A nanobody against a pentatricopeptide repeat-containing protein from Pentapetalae

Target sequence: MREAMRIFKEIKDAVPNHVTYTTLIYGYCRLNDLESALSLRDSMADKGLYPTVVTYNSILRKLCEGGRIRDANKLLIELGERNIEPDNVTCNTLINAYCKIVDMASALKVKDKMIGAGLKLDQFIQGIDSWVLQGTRYEMR

Starting nanobody, numbered sequentially along the chain: QVQLQESGGGLVQAGGSLRLSCAASGSISRRNSMGWYRQAPGKQREFVAISNLAGTKYAGSVKGRFTISRDNAKNTVYLQMNSLEPEDTAVYYCNVSRYFLDYWGQGTQVTVSA

The two are predicted to dock like this:
């Protein structure tokens, strides 16, 4: 881990690209240092590099795994402000987070937003209505 | 970064019609939902109609009387309001929804007199 931190520092001194920033952001997420990951995301804009949905999905996953759904929603608002369209990974990550806390109403709202935006539903998401009607708790993997 | 300009509000007698327009500027796409909400005095803002890639949806209280339509080339959404009733009196707000981010217009007053 100290070797990875040193390499991260050396990368910062070079001419960074999208792969460089995405790798560093993912590394800080694995270290549970979301503040540094968010700071690097902001630095992308300062360097003329535009964050992608892949960048946001990495951070979103760690927020959701930590049960930080309010922070996840703030991140999604920022994604919209930066004119970055969510993809199936974005929506699946959020739906799974709501299902884990048994907030099925919010999970269904995300499903409706996917449909309204023309994103294709996978088999798992198509079945959420049945789970809510049956009262069955669902655990996404 | 999305700015919304509503128009078409005004005073109308019960049974009359009005057509609202809302032009959006800035970065929007056909994937973004466009719709209308309204807020009567002393009440919370309520859903009226929405148009997106899944189609159109209406609040039960306006279904059959109101029609939402959209001109994607002009980034403009319309609300044709027929058979207006005094209960339809409200400030009508245009909404553009980019998944988890909502943009709102300043509102246009619709007043329906008996």
């Amino acid at each position: 881990m100290r070797e990875a931190m040193r390499i991260f520092k050396e990368i910062k001194d070079a001419v960074p690209n999208h792969v460089t920033y995405t790798t560093l952001i993912y590394g800080y997420c694995r270290l549970n240092d979301l503040e540094s990951a968010l700071s690097l995301r902001d630095s992308m804009a300062d360097k003329g590099l535009y964050p992608t949905v892949v960048t946001y999905n990495s951070i979103l996953r760690k927020l959701c795994e930590g049960g930080r759904i309010r922070d996840a929603n703030k991140l999604l608002i920022e994604l919209g402000e930066r004119n970055i369209e969510p993809d199936n990974v974005t929506c699946n990550t959020l739906i799974n987070a709501y299902c884990k806390i048994v907030d099925m109403a919010s999970a269904l709202k995300v499903k409706d937003k996917m449909i309204g935006a023309g994103l294709k539903l996978d088999q798992f998401i198509q079945g959420i209505d049945s789970w809510v009607l049956q009262g069955t708790r669902y655990e996404m993997r | 970064q999305v700015q919304l300009q509503e128009s078409g509000g005004g005073l109308v007698q019960a049974g009359g019609s009005l057509r609202l327009s809302c032009a959006a500027s800035g970065s929007i796409s056909r994937r973004n939902s466009m719709g209308w909400y309204r807020q009567a005095p002393g009440k919370q803002r309520e859903f009226v109609a929405i148009s997106n890639l899944a189609g159109t949806k209406y609040a039960g209280s306006v279904k059959g009387r109101f029609t939402i339509s959209r001109d994607n080339a002009k980034n403009t959404v319309y609300l044709q309001m027929n058979s207006l009733e005094p209960e339809d009196t409200a400030v009508y707000y245009c909404n553009v929804s980019r998944y988890f981010l909502d943009y709102w217009g300043q509102g246009t007053q619709v007043t329906v007199s008996a």

All structures and binding effects described here were inferred by computation, not observed in experiments.

Step 1. Introducing S27R/F100H lowered predicted binding. In CDR1, S27 had only grazed target N83, whereas F100 in CDR3 had packed against target L76, P86, L94, V110 and K113. The variant could not be placed reliably. A polar histidine may suit that largely hydrophobic patch poorly, though R27 could also have contributed.

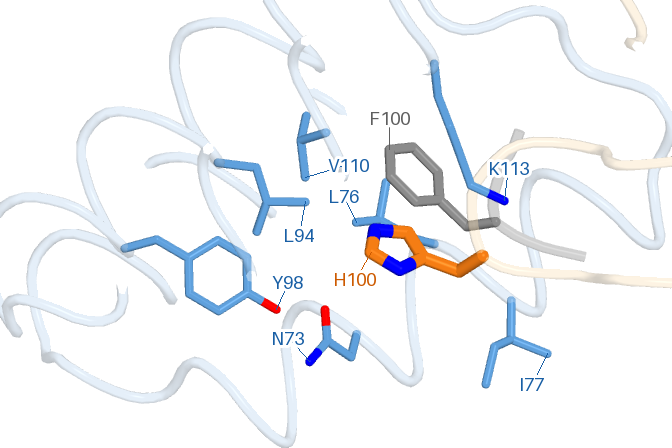
F100H near target L76, L94, V110 and K113, with the old side chain gray, the new one orange and target residues blue. The close-ups each come from a single predicted structure, whose polar contacts are dashed; the text follows the consensus of the predictions, so the two can differ.

Step 2. For Y99W/F100W, the computed consequence was a gain in binding. Y99 had packed on target P86 and A117, with a backbone hydrogen bond to K113. W99 kept these contacts, reached C91, K113, M114 and L119, and hydrogen-bonded to E85. W100 retained the phenylalanine's contacts except V110. An indole offers a broad nonpolar face and an NH donor, which plausibly suited a hydrophobic surface bordered by glutamate. The pair became part of the working design.

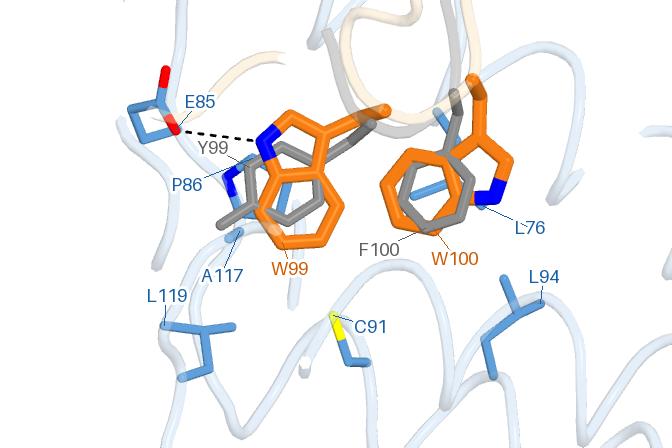
Y99W/F100W among target L76, E85, P86, C91, L94, A117 and L119.

Step 3. With S27H/R98K, binding was expected to increase over the working design. H27 packed on target N83, which the serine had hardly reached. In CDR3, K98 kept the arginine's hydrogen bond to N83 but lost the one to the target's G80 backbone. Fuller packing around N83 may have outweighed that loss, but the two effects could not be separated. Both mutations were carried forward.

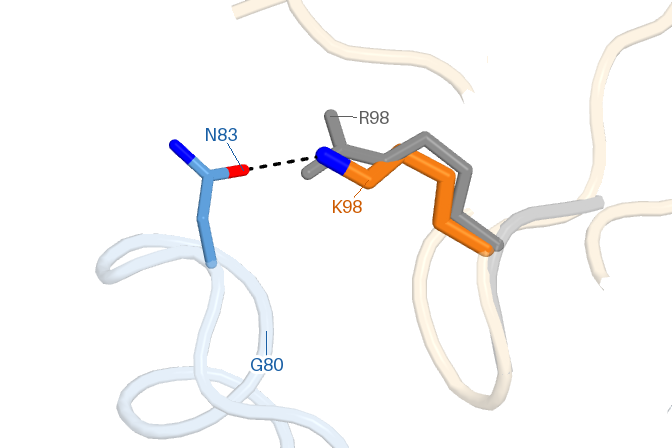
R98K beside target G80 and N83.

Step 4. S97K improved predicted binding and joined the working design. S97, in CDR3, had brushed target K113, and the lysine made no persistent contact with the target, so the contacts did not explain the gain.

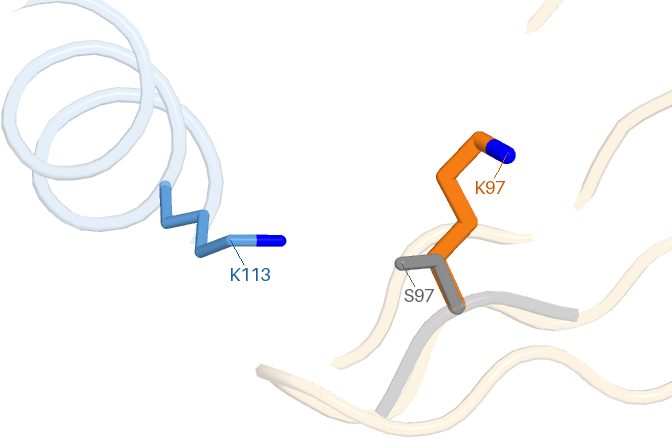
S97K with target K113.

Step 5. For modelled binding, A54P/K98R was strongly detrimental. A54 in CDR2 had packed on target I115, and K98 had hydrogen-bonded to target N83; the variant had no dependable binding geometry. Since earlier designs had accommodated R98, the likelier culprit was proline, which restricts the backbone and removes its NH, although it was not tested alone.

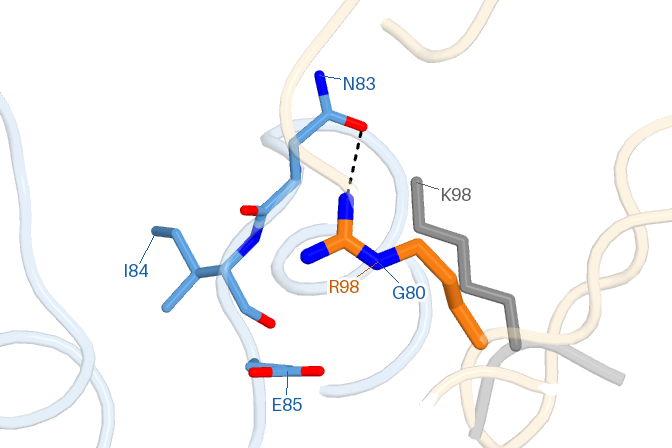
K98R near target G80, N83, I84 and E85.

Step 6. Introducing W99M sharply lowered predicted binding, and no convincing complex emerged. The tryptophan had spanned target P86, C91, K113, A117 and L119 while hydrogen-bonding to E85. Methionine is hydrophobic but has neither a flat ring nor a side-chain donor, suggesting that hydrophobicity alone was insufficient here.

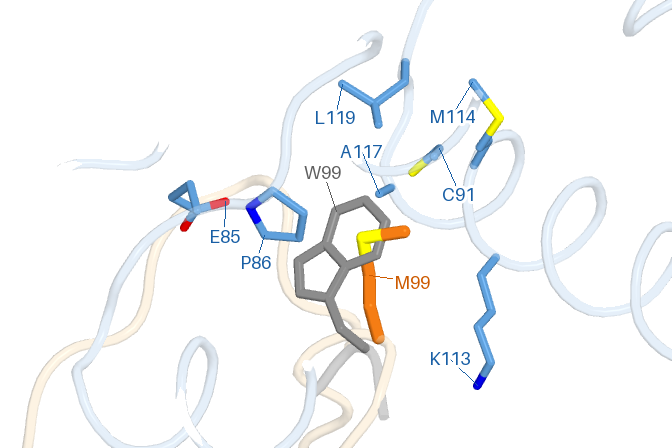
W99M amid target E85, P86, C91, K113, A117 and L119.

Step 7. For R31N/N52T, the computed result was a loss of binding. In CDR1, N31 still packed on target A117, but traded the arginine's hydrogen bond to that residue's backbone for one to E85. In CDR2, T52 packed on target G116 as the asparagine had, while neighboring L53 lost target G118. Either mutation might have loosened the hold on this stretch of the target.

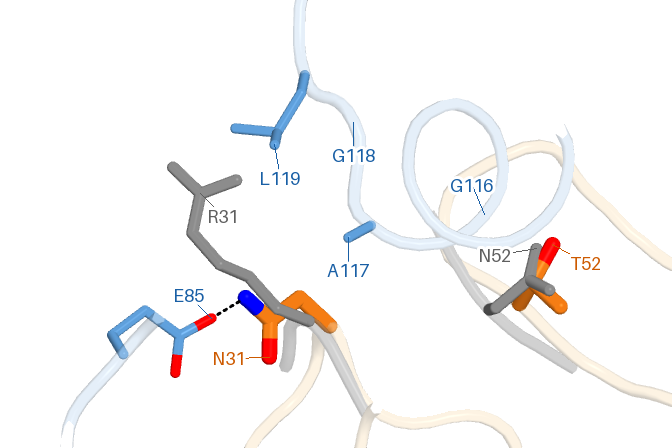
R31N/N52T alongside target E85, G116, A117 and G118.

Step 8. With H27S/W100F, binding was expected to fall below that of the working design. These reversions left S27 scarcely touching target N83, and F100 packing on target L76, L94 and K113 without P86. Both smaller side chains covered less of the target, and either could have accounted for the decline.

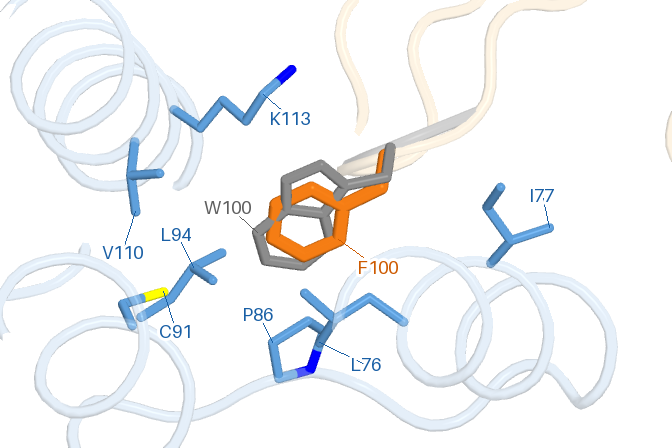
W100F with target L76, P86, L94 and K113.

Step 9. K57E/W99I greatly weakened predicted binding, leaving the nanobody without a credible placement. K57 in CDR2 had made no lasting target contact, whereas W99 had made many. As with methionine, a side chain lacking a ring and a donor probably could not stand in for tryptophan, though the charge reversal at 57 may have added to the damage.

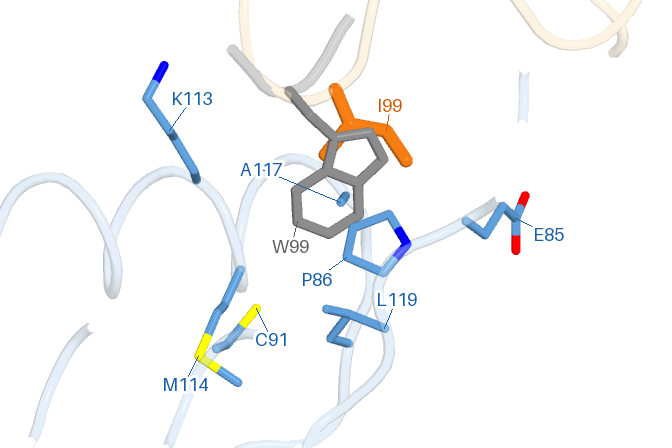
W99I near target E85, P86, C91, K113, A117 and L119.

Step 10. In terms of computed binding, L53S/W99Y was highly unfavorable. In CDR2, S53 preserved the backbone-to-backbone hydrogen bond with target G116 and the packing on A117, but lost G118. Y99 hydrogen-bonded to target E85 and K113 and packed on E85, P86 and A117, yet no longer packed on C91, K113 or L119. With the hydrogen bonds preserved, reduced packing at the two sites was the likely cost.

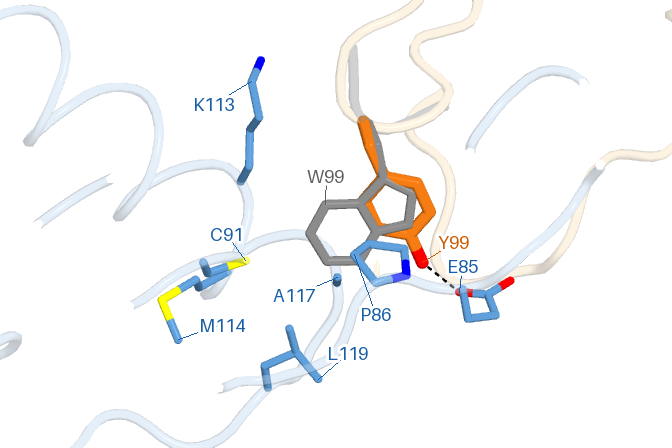
W99Y among target E85, P86, C91, K113, A117 and L119.

Step 11. Introducing K57F lowered predicted binding. Neither lysine nor phenylalanine held a steady contact with the target, so the interface offered no explanation.

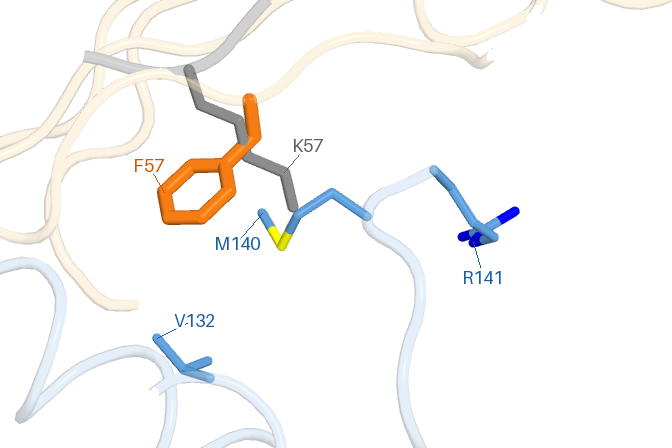
K57F with target V132, M140 and R141.

Step 12. For R31W, the modelled consequence was a large loss of binding. W31 packed on target E85 and A117 and hydrogen-bonded to E85, but the bond to the A117 backbone disappeared, and the nanobody's H27 lost target N83. Asparagine had made the same exchange of hydrogen bonds, suggesting that arginine's reach to the backbone, or its positive charge near E85, mattered. The bulky indole may also have disturbed CDR1.

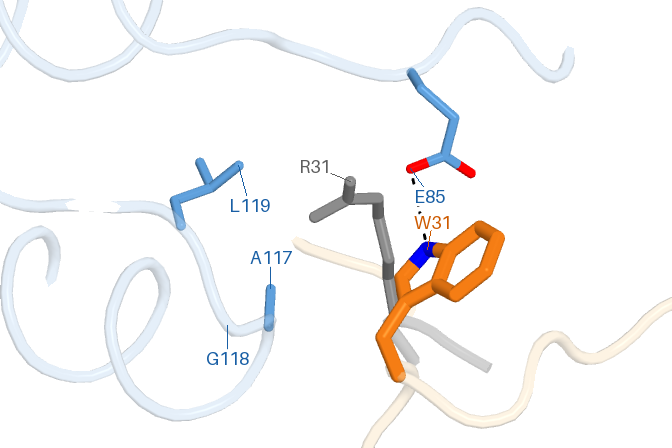
R31W beside target E85, A117, G118 and L119.

Step 13. With K98Y/W100F, binding was expected to drop steeply. Y98 packed on target G80 and N83 but lacked the lysine's hydrogen bond, while F100 touched the same residues as W100. Between them, W99 exchanged its hydrogen bond to target E85 for packing and lost its packing on C91 and K113. Changing both neighbors seemed to have unseated this tryptophan.

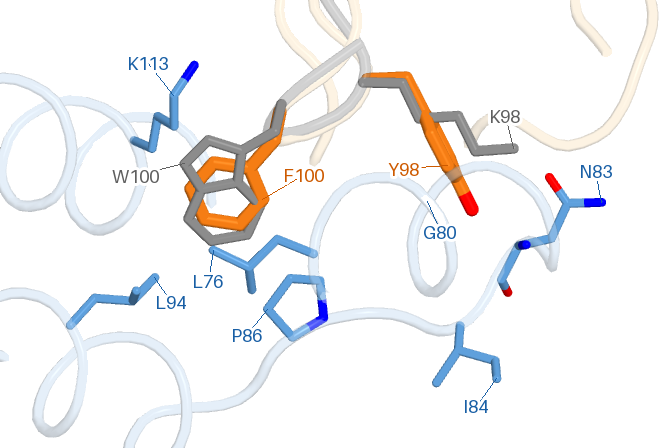
K98Y/W100F with target L76, G80, N83, P86, L94 and K113.

Step 14. W99Y weakened predicted binding. As in step 10, tyrosine maintained the hydrogen bonds to target E85 and K113 but gave up packing on C91, K113 and L119. Tested alone, it supported the idea that the larger ring mattered. The decline was smaller than in step 10, implying that L53S had carried a cost of its own.

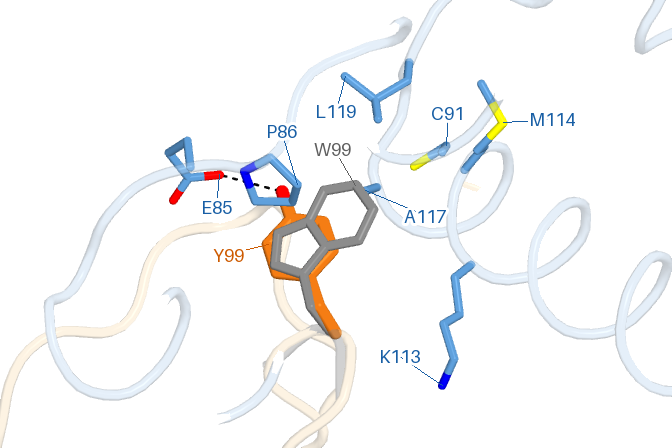
W99Y alone, near target E85, P86, C91, K113, A117 and L119.

Step 15. As far as predicted binding went, L101F was very damaging. L101 in CDR3 had packed against target I77, G80 and E81, and the phenylalanine variant could not be positioned with confidence. A longer, rigid ring may not have fitted where leucine lay against that helix.

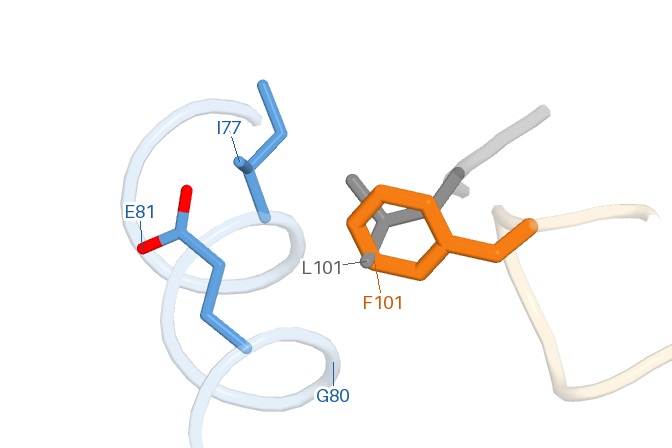
L101F beside target I77, G80 and E81.

Step 16. Introducing H27S/A54V reduced computed binding. This time S27 hydrogen-bonded to target N83 in place of the histidine's packing. V54 still packed on target I115, but the nanobody's L53 lost target G118. The branched valine may have nudged CDR2, or the histidine may have been missed; the pair could not distinguish these possibilities.

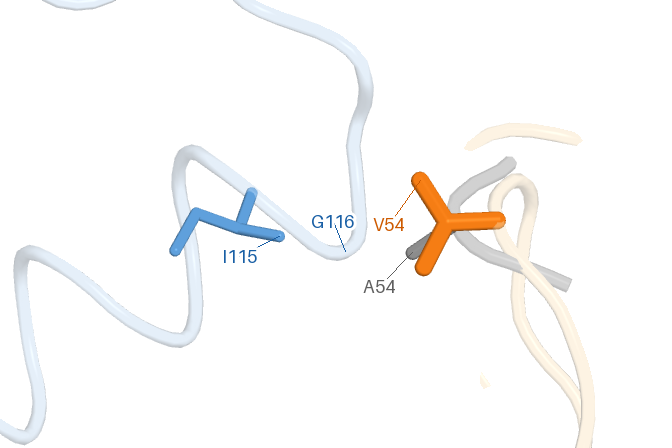
A54V next to target I115 and G116.

The best design overall was the working design from step 4, carrying S27H/S97K/R98K/Y99W/F100W. Its predicted binding was far better than that of the starting nanobody, with moderate confidence in the modelled interface.

Final sequence: QVQLQESGGGLVQAGGSLRLSCAASGHISRRNSMGWYRQAPGKQREFVAISNLAGTKYAGSVKGRFTISRDNAKNTVYLQMNSLEPEDTAVYYCNVKKWWLDYWGQGTQVTVSA

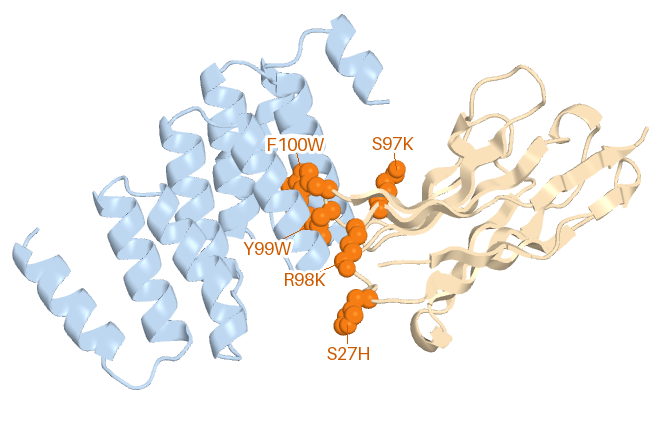
The final complex, with the target pale blue, the nanobody pale orange and side chains that differ from the start as orange spheres.

For this target, the predictions favored an interface centered on CDR3. The clearest preference was tryptophan at 99, covering target P86, C91, K113, A117 and L119 and donating a hydrogen bond to E85. Beside it they favored a large aromatic at 100 against target L76, P86 and L94, leucine at 101 against the helix bearing I77, and a flexible donor such as lysine at 98 for target N83. Histidine at 27 also packed on N83, although the choices at 27, 98 and 100 were only tested in pairs.

On the other flank, the predictions favored R31 bonded to the target's A117 backbone, with N52, L53 and a small A54 lying along target I115 to G118. Lysine was preferred at 57 and 97, for reasons the contacts did not reveal. The models argued against smaller side chains at 99, tryptophan at 31, phenylalanine at 57 or 101 and, less directly, serine at 53, proline at 54, tyrosine at 98 and histidine at 100.